The starting design was a 71-residue minibinder against a putative polyketide cyclase / dehydrase and lipid transferase from Phascolarctobacterium.

Target sequence: MITSQIQATLPYNIKTVWQAVTDIKNYHWRSDLSHTEVLNKYQFTEYAKNGMSTHFTTTVFQPYSCWEFTLENSSISGRWRGIFVEQGTSTLVNFTEEITSKKFYLKPILKFYLRRQQKLFIKDLQTYLQKKETKCKS

Starting sequence: MRIEISEDGRTVRMDDVADDNRALHEEFKRPLLKSLRLLRKYGSAGLRRKGLAEFREIAKFFEDDKNAEQQ

Backbone model:
């Protein structure tokens, strides 16, 4: 099992950040996804551009505070936890993944892959929120 | 940056690595070679072919840092 964590302070209020992260149907800002499918209140699937589908089950949903879910695909299984903390007009996010590889040959690269994915997620989120803010103020 | 995995999966070449990211990208090369070695040592011929294609897809994810950094 590999644990990977990323922290970032986003210059947006917590409602804005929470809504962007939890709006599963609006996947277009995610550069690694082709589409998503919401199955019900607790379950959704992400389809990556590389053809991999990952199934997610929400286990904790505390608006503006914490979102946890389990995840599973043909290569990995694990958990994700998102912690959101209001800091004035900004939001601190702390995203943690605990992942187990199902494939022995993926184990050496898994932590590097997860770290890269987390950085991409934060970058995509920042880009999306910046464009959304600019559009509203133009 | 580009990452090239040889046809037999024994060597990895990284080209056009930006200086400010060199240490991070070099840190990825060693675990990638280790993963490729595990695939060669313990994988069947069919699994080796499938796994090599998978590693080339994973490598592309790291090659796209230009897009991730610029956006």
């Amino acid at each position: 099992m590999i644990t990977s964590q990323i922290q970032a302070t986003l210059p947006y209020n917590i409602k804005t950040v929470w809504q962007a992260v939890t709006d599963i149907k609006n996947y277009h800002w995610r550069s690694d996804l082709s589409h998503t499918e919401v199955l019900n209140k607790y379950q959704f699937t992400e389809y990556a551009k590389n053809g991999m589908s990952t199934h997610f089950t929400t286990t904790v949903f505390q608006p503006y505070s914490c979102w946890e879910f389990t995840l599973e695909n043909s290569s990995i299984s694990g958990r994700w936890r998102g912690i959101f903390v209001e800091q004035g007009t900004s939001t601190l996010v702390n995203f943690t993944e605990e992942i187990t590889s199902k494939k022995f040959y993926l184990k050496p690269i898994l932590k590097f892959y997860l770290r890269r994915q987390q950085k991409l997620f934060i970058k995509d989120l920042q880009t999306y929120l910046q464009k959304k803010e600019t559009k509203c103020k133009s | 940056m580009r990452i090239e995995i040889s046809e037999d999966g024994r060597t990895v070449r990284m080209d056009d690595v930006a200086d400010d990211n060199r240490a991070l990208h070099e840190e990825f090369k060693r675990p990638l070679l280790k993963s490729l070695r595990l695939l060669r040592k313990y994988g069947s011929a069919g699994l080796r072919r499938k796994g090599l294609a998978e590693f080339r897809e994973i490598a592309k994810f790291f090659e796209d840092d230009k897009n991730a950094e610029q956006q």

The structures and outcomes described here were all computed, and none was measured in a laboratory.

Two binder helices lay against a largely hydrophobic, helical stretch of the target. At one end, binder L38, L39, Y42 and L47 gathered around target F104 and Y105, while binder E54 paired with target K103 and hydrogen-bonded to Y105. In the middle, binder F28, P31, F55 and I58 covered target P108, I109 and F112 between them. Farther along, binder F61 and F62 met target Y113 and R116. All substitutions are in the binder, residues numbered above 71 are the target's, and the incumbent is the best design at each point.

## Variant 1: K66I

Once K66I was made, the predicted interaction was greatly strengthened. K66, on the second helix, had no stable contact, and I66 only grazed target R116. More changed nearby: binder L24 reached F112, and E27 and E69 formed salt bridges with R115 and R116, although P31 left F112. The isoleucine may therefore have acted indirectly, by altering how the helices sat. This variant became the incumbent.

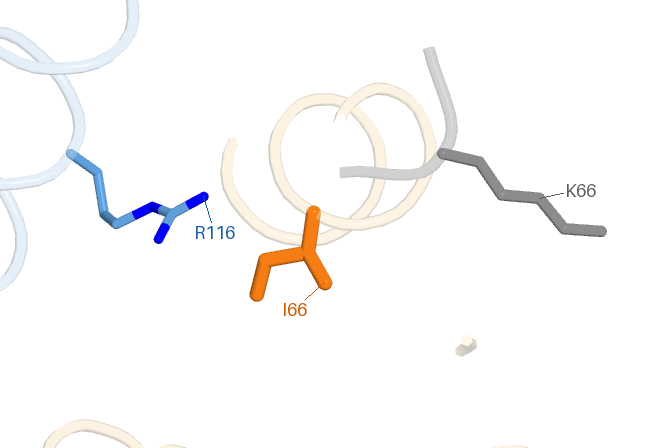
K66I beside target R116, with the old binder laid onto the new pose (old side chain gray, new orange, target residues blue). In every panel, a dashed line is a polar contact in that particular model; the description keeps to bonds found in a majority of the models.

## Variant 2: L39M

With L39M, predicted binding deteriorated sharply. Both side chains packed against target Y105 from the first helix, but the distant hydrogen bond from binder A68's backbone to K123 disappeared. Branched leucine may fit the ring better than flexible methionine, though the contacts hardly explain so large a loss.

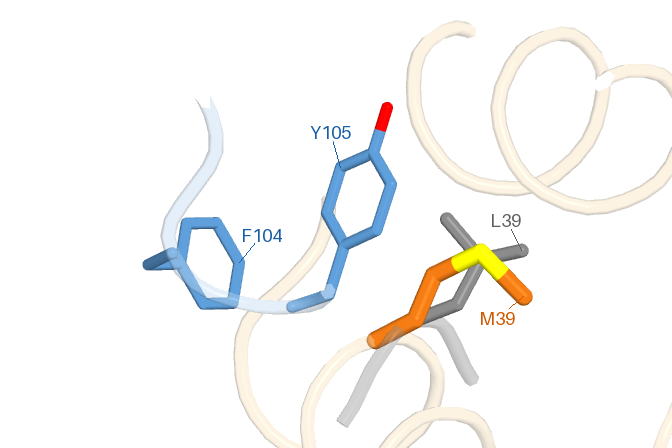
L39M with target F104 and Y105.

## Variant 3: P31S

Carrying P31S, the binder was predicted to bind less readily. Proline had rested on target P108 and I109, whereas serine hydrogen-bonded to the P108 backbone and touched I109 and F112. Binder E27 switched from R115 to K111, F61 lost L120, and F62 lost Y113. The new bond apparently did not repay this rearrangement.

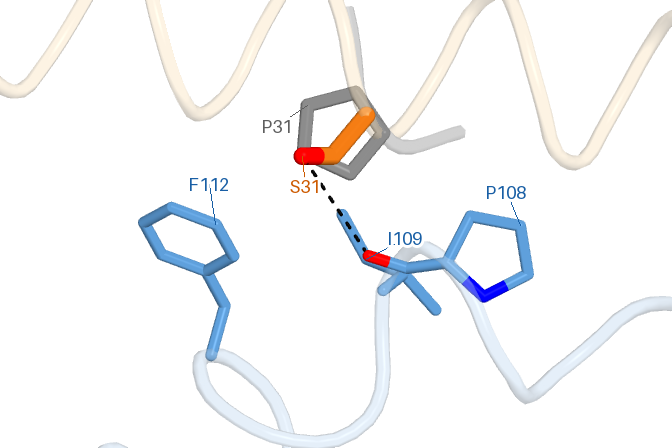
P31S with target P108, I109 and F112.

## Variant 4: E27F+L38A

Introduced together, E27F+L38A were a severe setback for predicted binding, and no reliable pose emerged. E27 had touched target F112 and paired with R115, while L38 had spanned F104, Y105 and P108. Removing the charge or shrinking the leucine could each have been responsible.

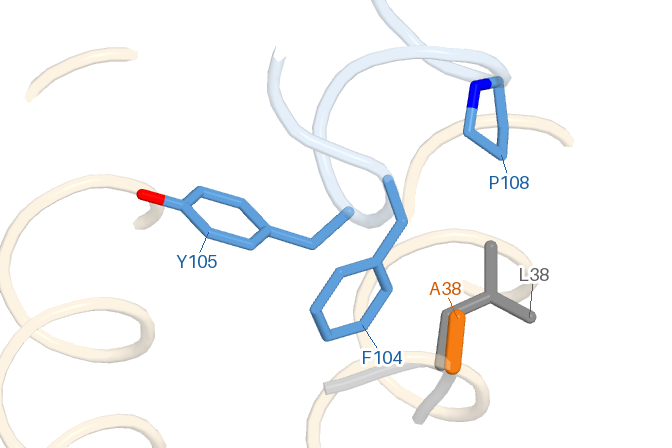
L38A with target F104, Y105 and P108.

## Variant 5: L32A+F61V

Swapping in L32A+F61V left a weaker predicted binder. Position 32 only brushed target I109 either way. The F61 ring had reached Y113, R116, Q117 and L120, but valine merely skimmed Q117. That lost coverage is the likelier cause, although the pair was not separated.

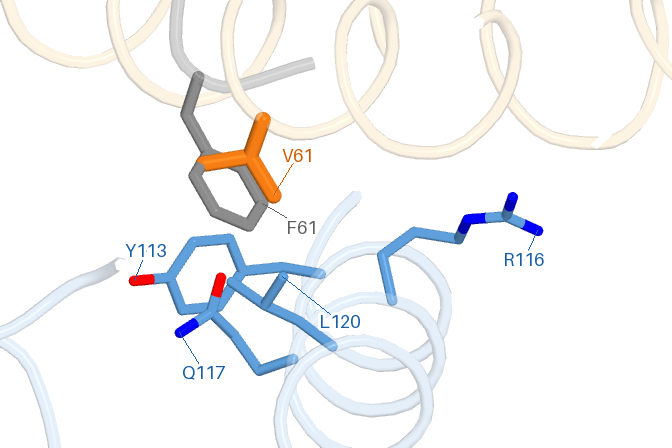
F61V with target Y113, R116, Q117 and L120.

## Variant 6: E27N+P31M

Once E27N+P31M were in place, the modelled interaction was undermined. Methionine kept proline's contacts with target P108 and I109. Neutral asparagine could not keep the R115 salt bridge and scarcely reached F112, and binder F62 slipped off Y113. Either substitution may have contributed.

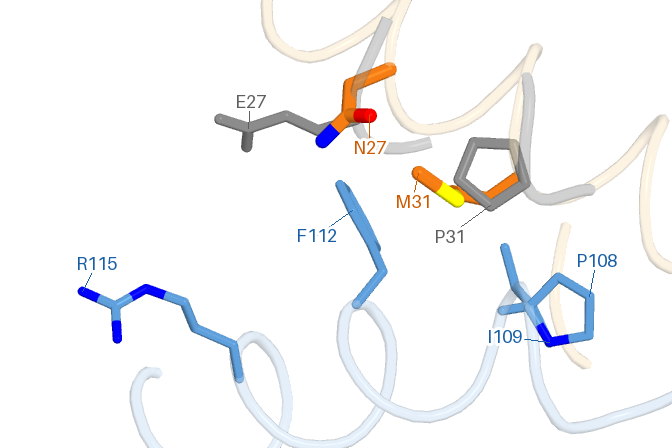
E27N and P31M with target P108, I109, F112 and R115.

## Variant 7: L38S+F61R

Under L38S+F61R, computed binding fell below the incumbent's. Serine retained only target Y105, giving up F104 and P108. Arginine abandoned the Y113 to L120 surface and hydrogen-bonded to the backbone of target N50, in a loop. The salt bridges from binder E27 and D65 also went. Polar side chains seemed poor replacements for these hydrophobic ones, though the blame cannot be divided.

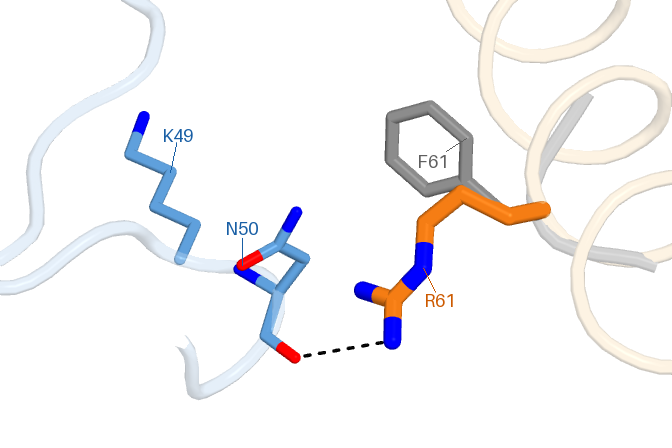
F61R with target K49 and N50, the old binder laid onto the new pose.

## Variant 8: K34F+E69L

Bearing K34F+E69L, the binder was expected to bind much less readily. F34 lay on target P108, as the lysine had. L69 traded the R116 salt bridge for packing against K123, and binder L24 and E27 lost their holds on F112 and R115. The missing acid is a plausible cause, but was not isolated here.

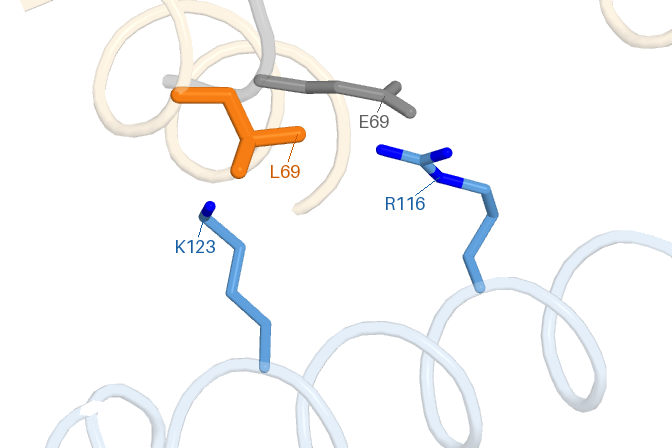
E69L with target R116 and K123.

## Variant 9: G43W+A68W

G43W+A68W proved a major setback for predicted binding. W43, in the binder's connecting loop, settled on target F104 and Y105, where glycine had scarcely touched F104. W68 packed on K123 in place of a backbone hydrogen bond. Binder L24, P31 and L47 lost contact with F112, P108 and F104 respectively, suggesting that the added bulk displaced existing packing.

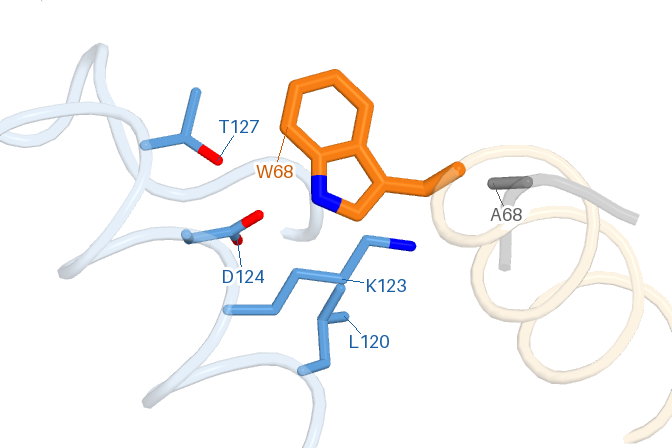
A68W with target L120, K123, D124 and T127.

## Variant 10: F62Y

Swapping in F62Y gave a far weaker predicted binder, with no trustworthy pose. F62 had sat among target I109, F112, Y113 and R116. Tyrosine adds only a hydroxyl, so this site may lack room or a hydrogen-bonding partner for it.

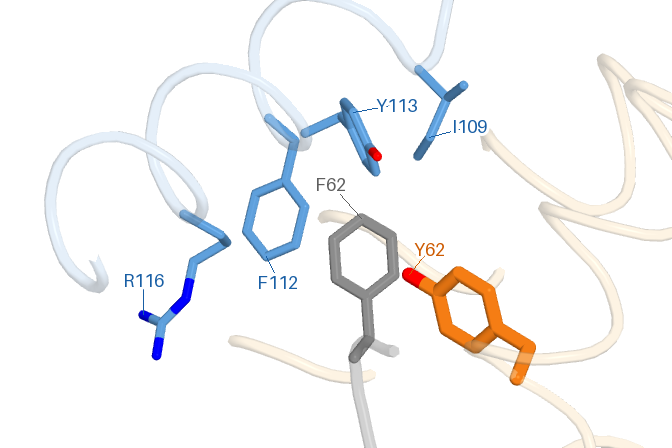
F62Y laid onto the earlier design's pose, with target I109, F112, Y113 and R116.

## Variant 11: L32F+L39M

Once L32F+L39M were made, the predicted interaction weakened. F32 still only grazed target I109, and M39 stayed on Y105. Binder L24 and S35 gained packing on R116 and I109, but L38 and L47 both left F104, and F55 left L106. The decline was milder than with L39M alone, so L32F may have partly compensated.

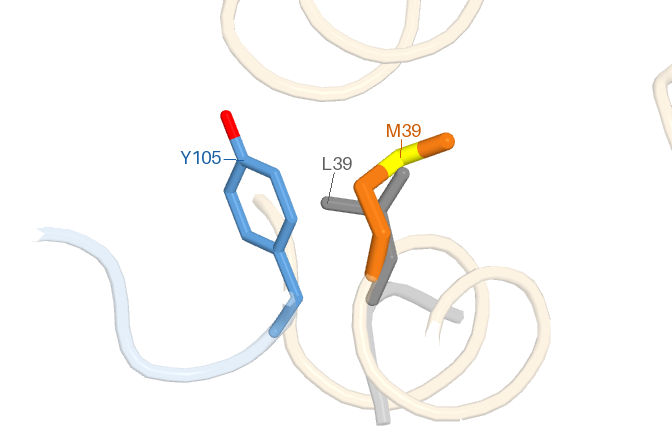
L39M with target Y105.

## Variant 12: P31S+D65T

With P31S+D65T, predicted binding improved over the incumbent. S31 touched target F112 instead of P108 and I109. D65 had formed a salt bridge with R116; threonine hydrogen-bonded to that arginine through both backbone and side chain while packing against it. Binder I58 gained I109 and I66 closed on R116, although the E27 bridge to R115 and the F62 contact with Y113 were lost.

Because P31S alone had hurt, D65T probably drove the gain, either itself or in concert with the serine. Both were carried forward.

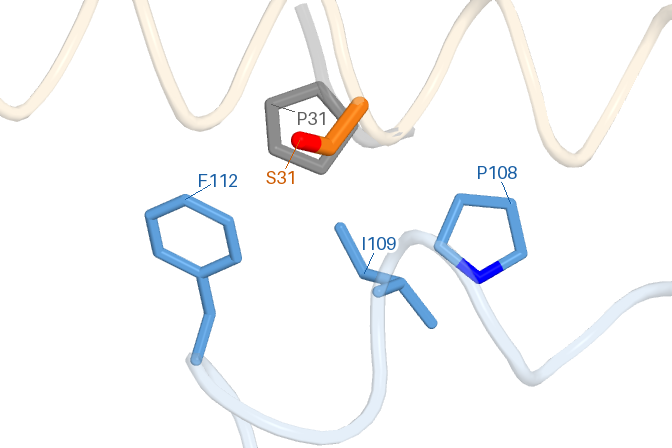
P31S with target P108, I109 and F112.

## Variant 13: L39Q

Given L39Q, the binder was predicted to engage the target less readily. Glutamine still touched target Y105, but binder L47 lost both F104 and Y105, and F28 lost I109. Like methionine, it may have lacked the compact, branched shape that suited this cluster.

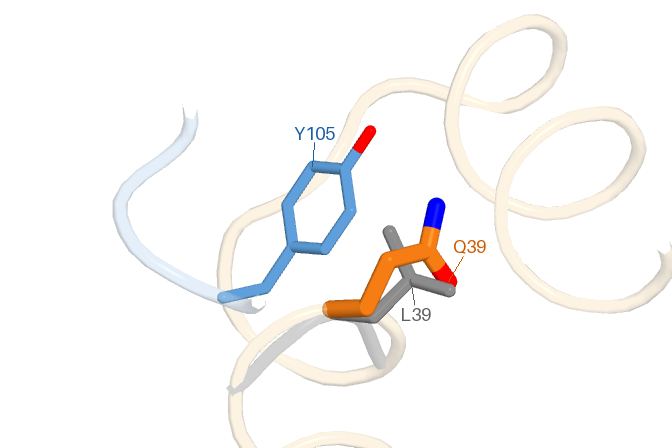
L39Q with target Y105.

## Variant 14: E69R

Introduced into this binder, E69R was a setback for computed binding. Glutamate had paired with target R116 and K119. Arginine found no lasting partner, and binder F62 lost F112. Together with the earlier leucine, this suggested that the basic patch prefers an acid opposite it.

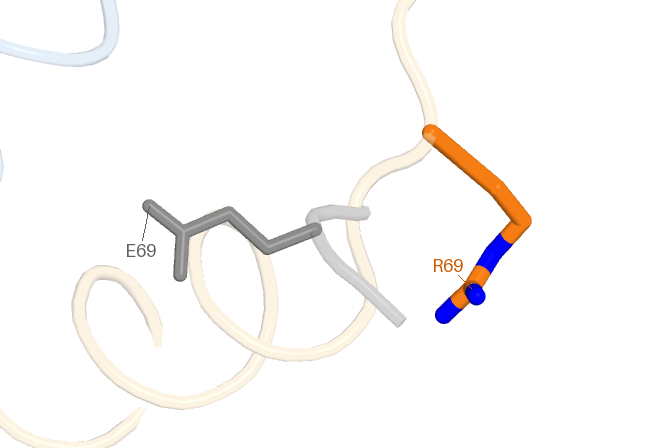
E69R, with the old binder laid onto the new pose and no target residue near enough to draw.

## Variant 15: L47F

Swapping in L47F left the binder weaker in the prediction. Leucine, on the second helix, had contacted both target F104 and Y105, while phenylalanine kept only Y105. The rigid ring probably could not fit against both aromatics.

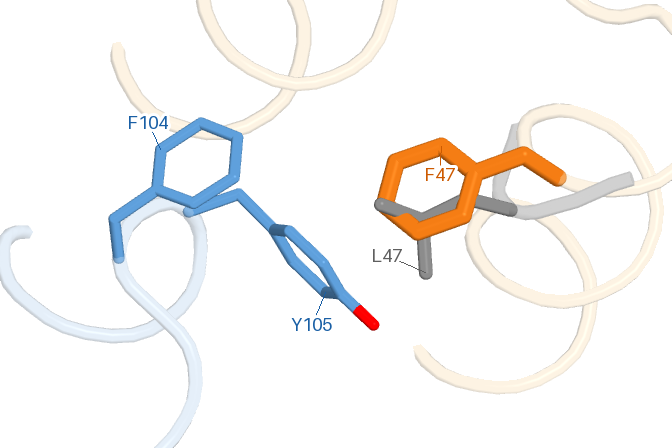
L47F with target F104 and Y105.

## Variant 16: F61D

Once F61D was made, the modelled interaction was badly undermined. Aspartate held none of the ring's contacts with target Y113, R116, Q117 and L120, despite the nearby positive charge. The first helix made new contacts with I109 and Y113, but binder I58 lost I109 and T65 lost its backbone bond to R116. Alongside valine and arginine, this single substitution pointed to a need for broad nonpolar surface here.

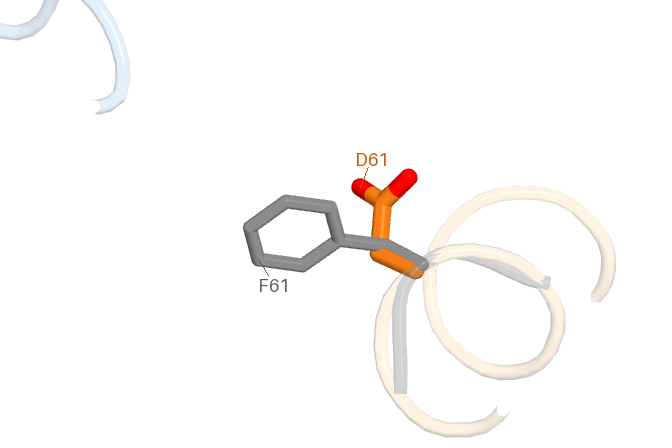
F61D, with the old binder laid onto the new pose and no target residue within drawing range.

## Variant 17: F55L

With F55L, predicted binding improved on the incumbent. Phenylalanine had packed on target Y105 and L106, and leucine kept only Y105. The contacts do not explain the gain, though a smaller side chain may have let the helices settle more comfortably. The substitution was kept.

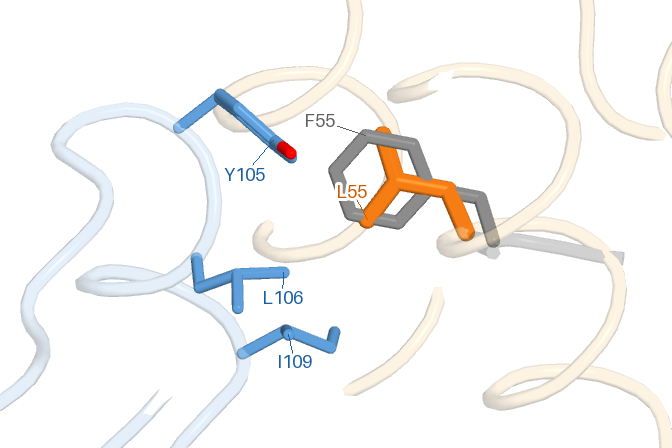
F55L with target Y105, L106 and I109.

## The resulting design

The best design combined P31S+F55L+D65T+K66I. Its predicted binding was far better than the starting design's, and its interface was modelled with confidence.

Final sequence: MRIEISEDGRTVRMDDVADDNRALHEEFKRSLLKSLRLLRKYGSAGLRRKGLAELREIAKFFEDTINAEQQ

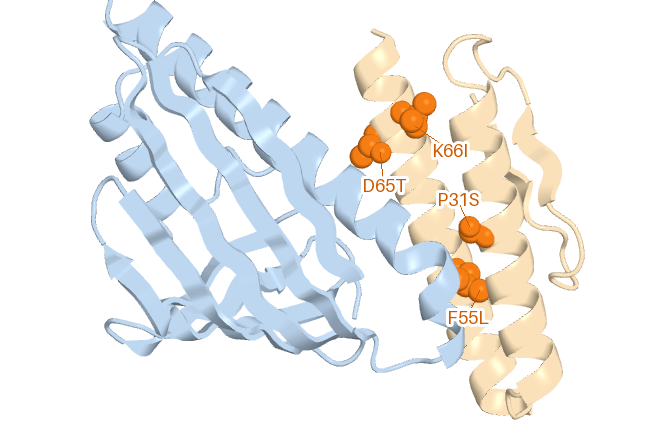
The final complex, with the target pale blue, the binder pale orange and side chains that differ from the start as orange spheres.

## What the target wants

Around target F104 and Y105, the predictions favored leucines at binder positions 39, 47 and 55, and less directly at 38. Methionine or glutamine at 39 and phenylalanine at 47 are best avoided. Binder S35, Y42 and E54 also held this end, and F28 and I58 covered I109, but none of these was varied.

Along target F112 to L120, the predictions favored phenylalanine at both 61 and 62, disfavoring small or charged residues at 61 and an added hydroxyl at 62. Near target R116 they favored threonine at 65, isoleucine at 66 and an acid at 69. Serine at 31 was favored only alongside T65. Keeping E27 and avoiding tryptophan at 43 and 68 also looked prudent, though that evidence came from paired substitutions. Overall, the predictions favored well-fitted hydrophobic side chains over added bulk, with polar partners facing the target's basic residues.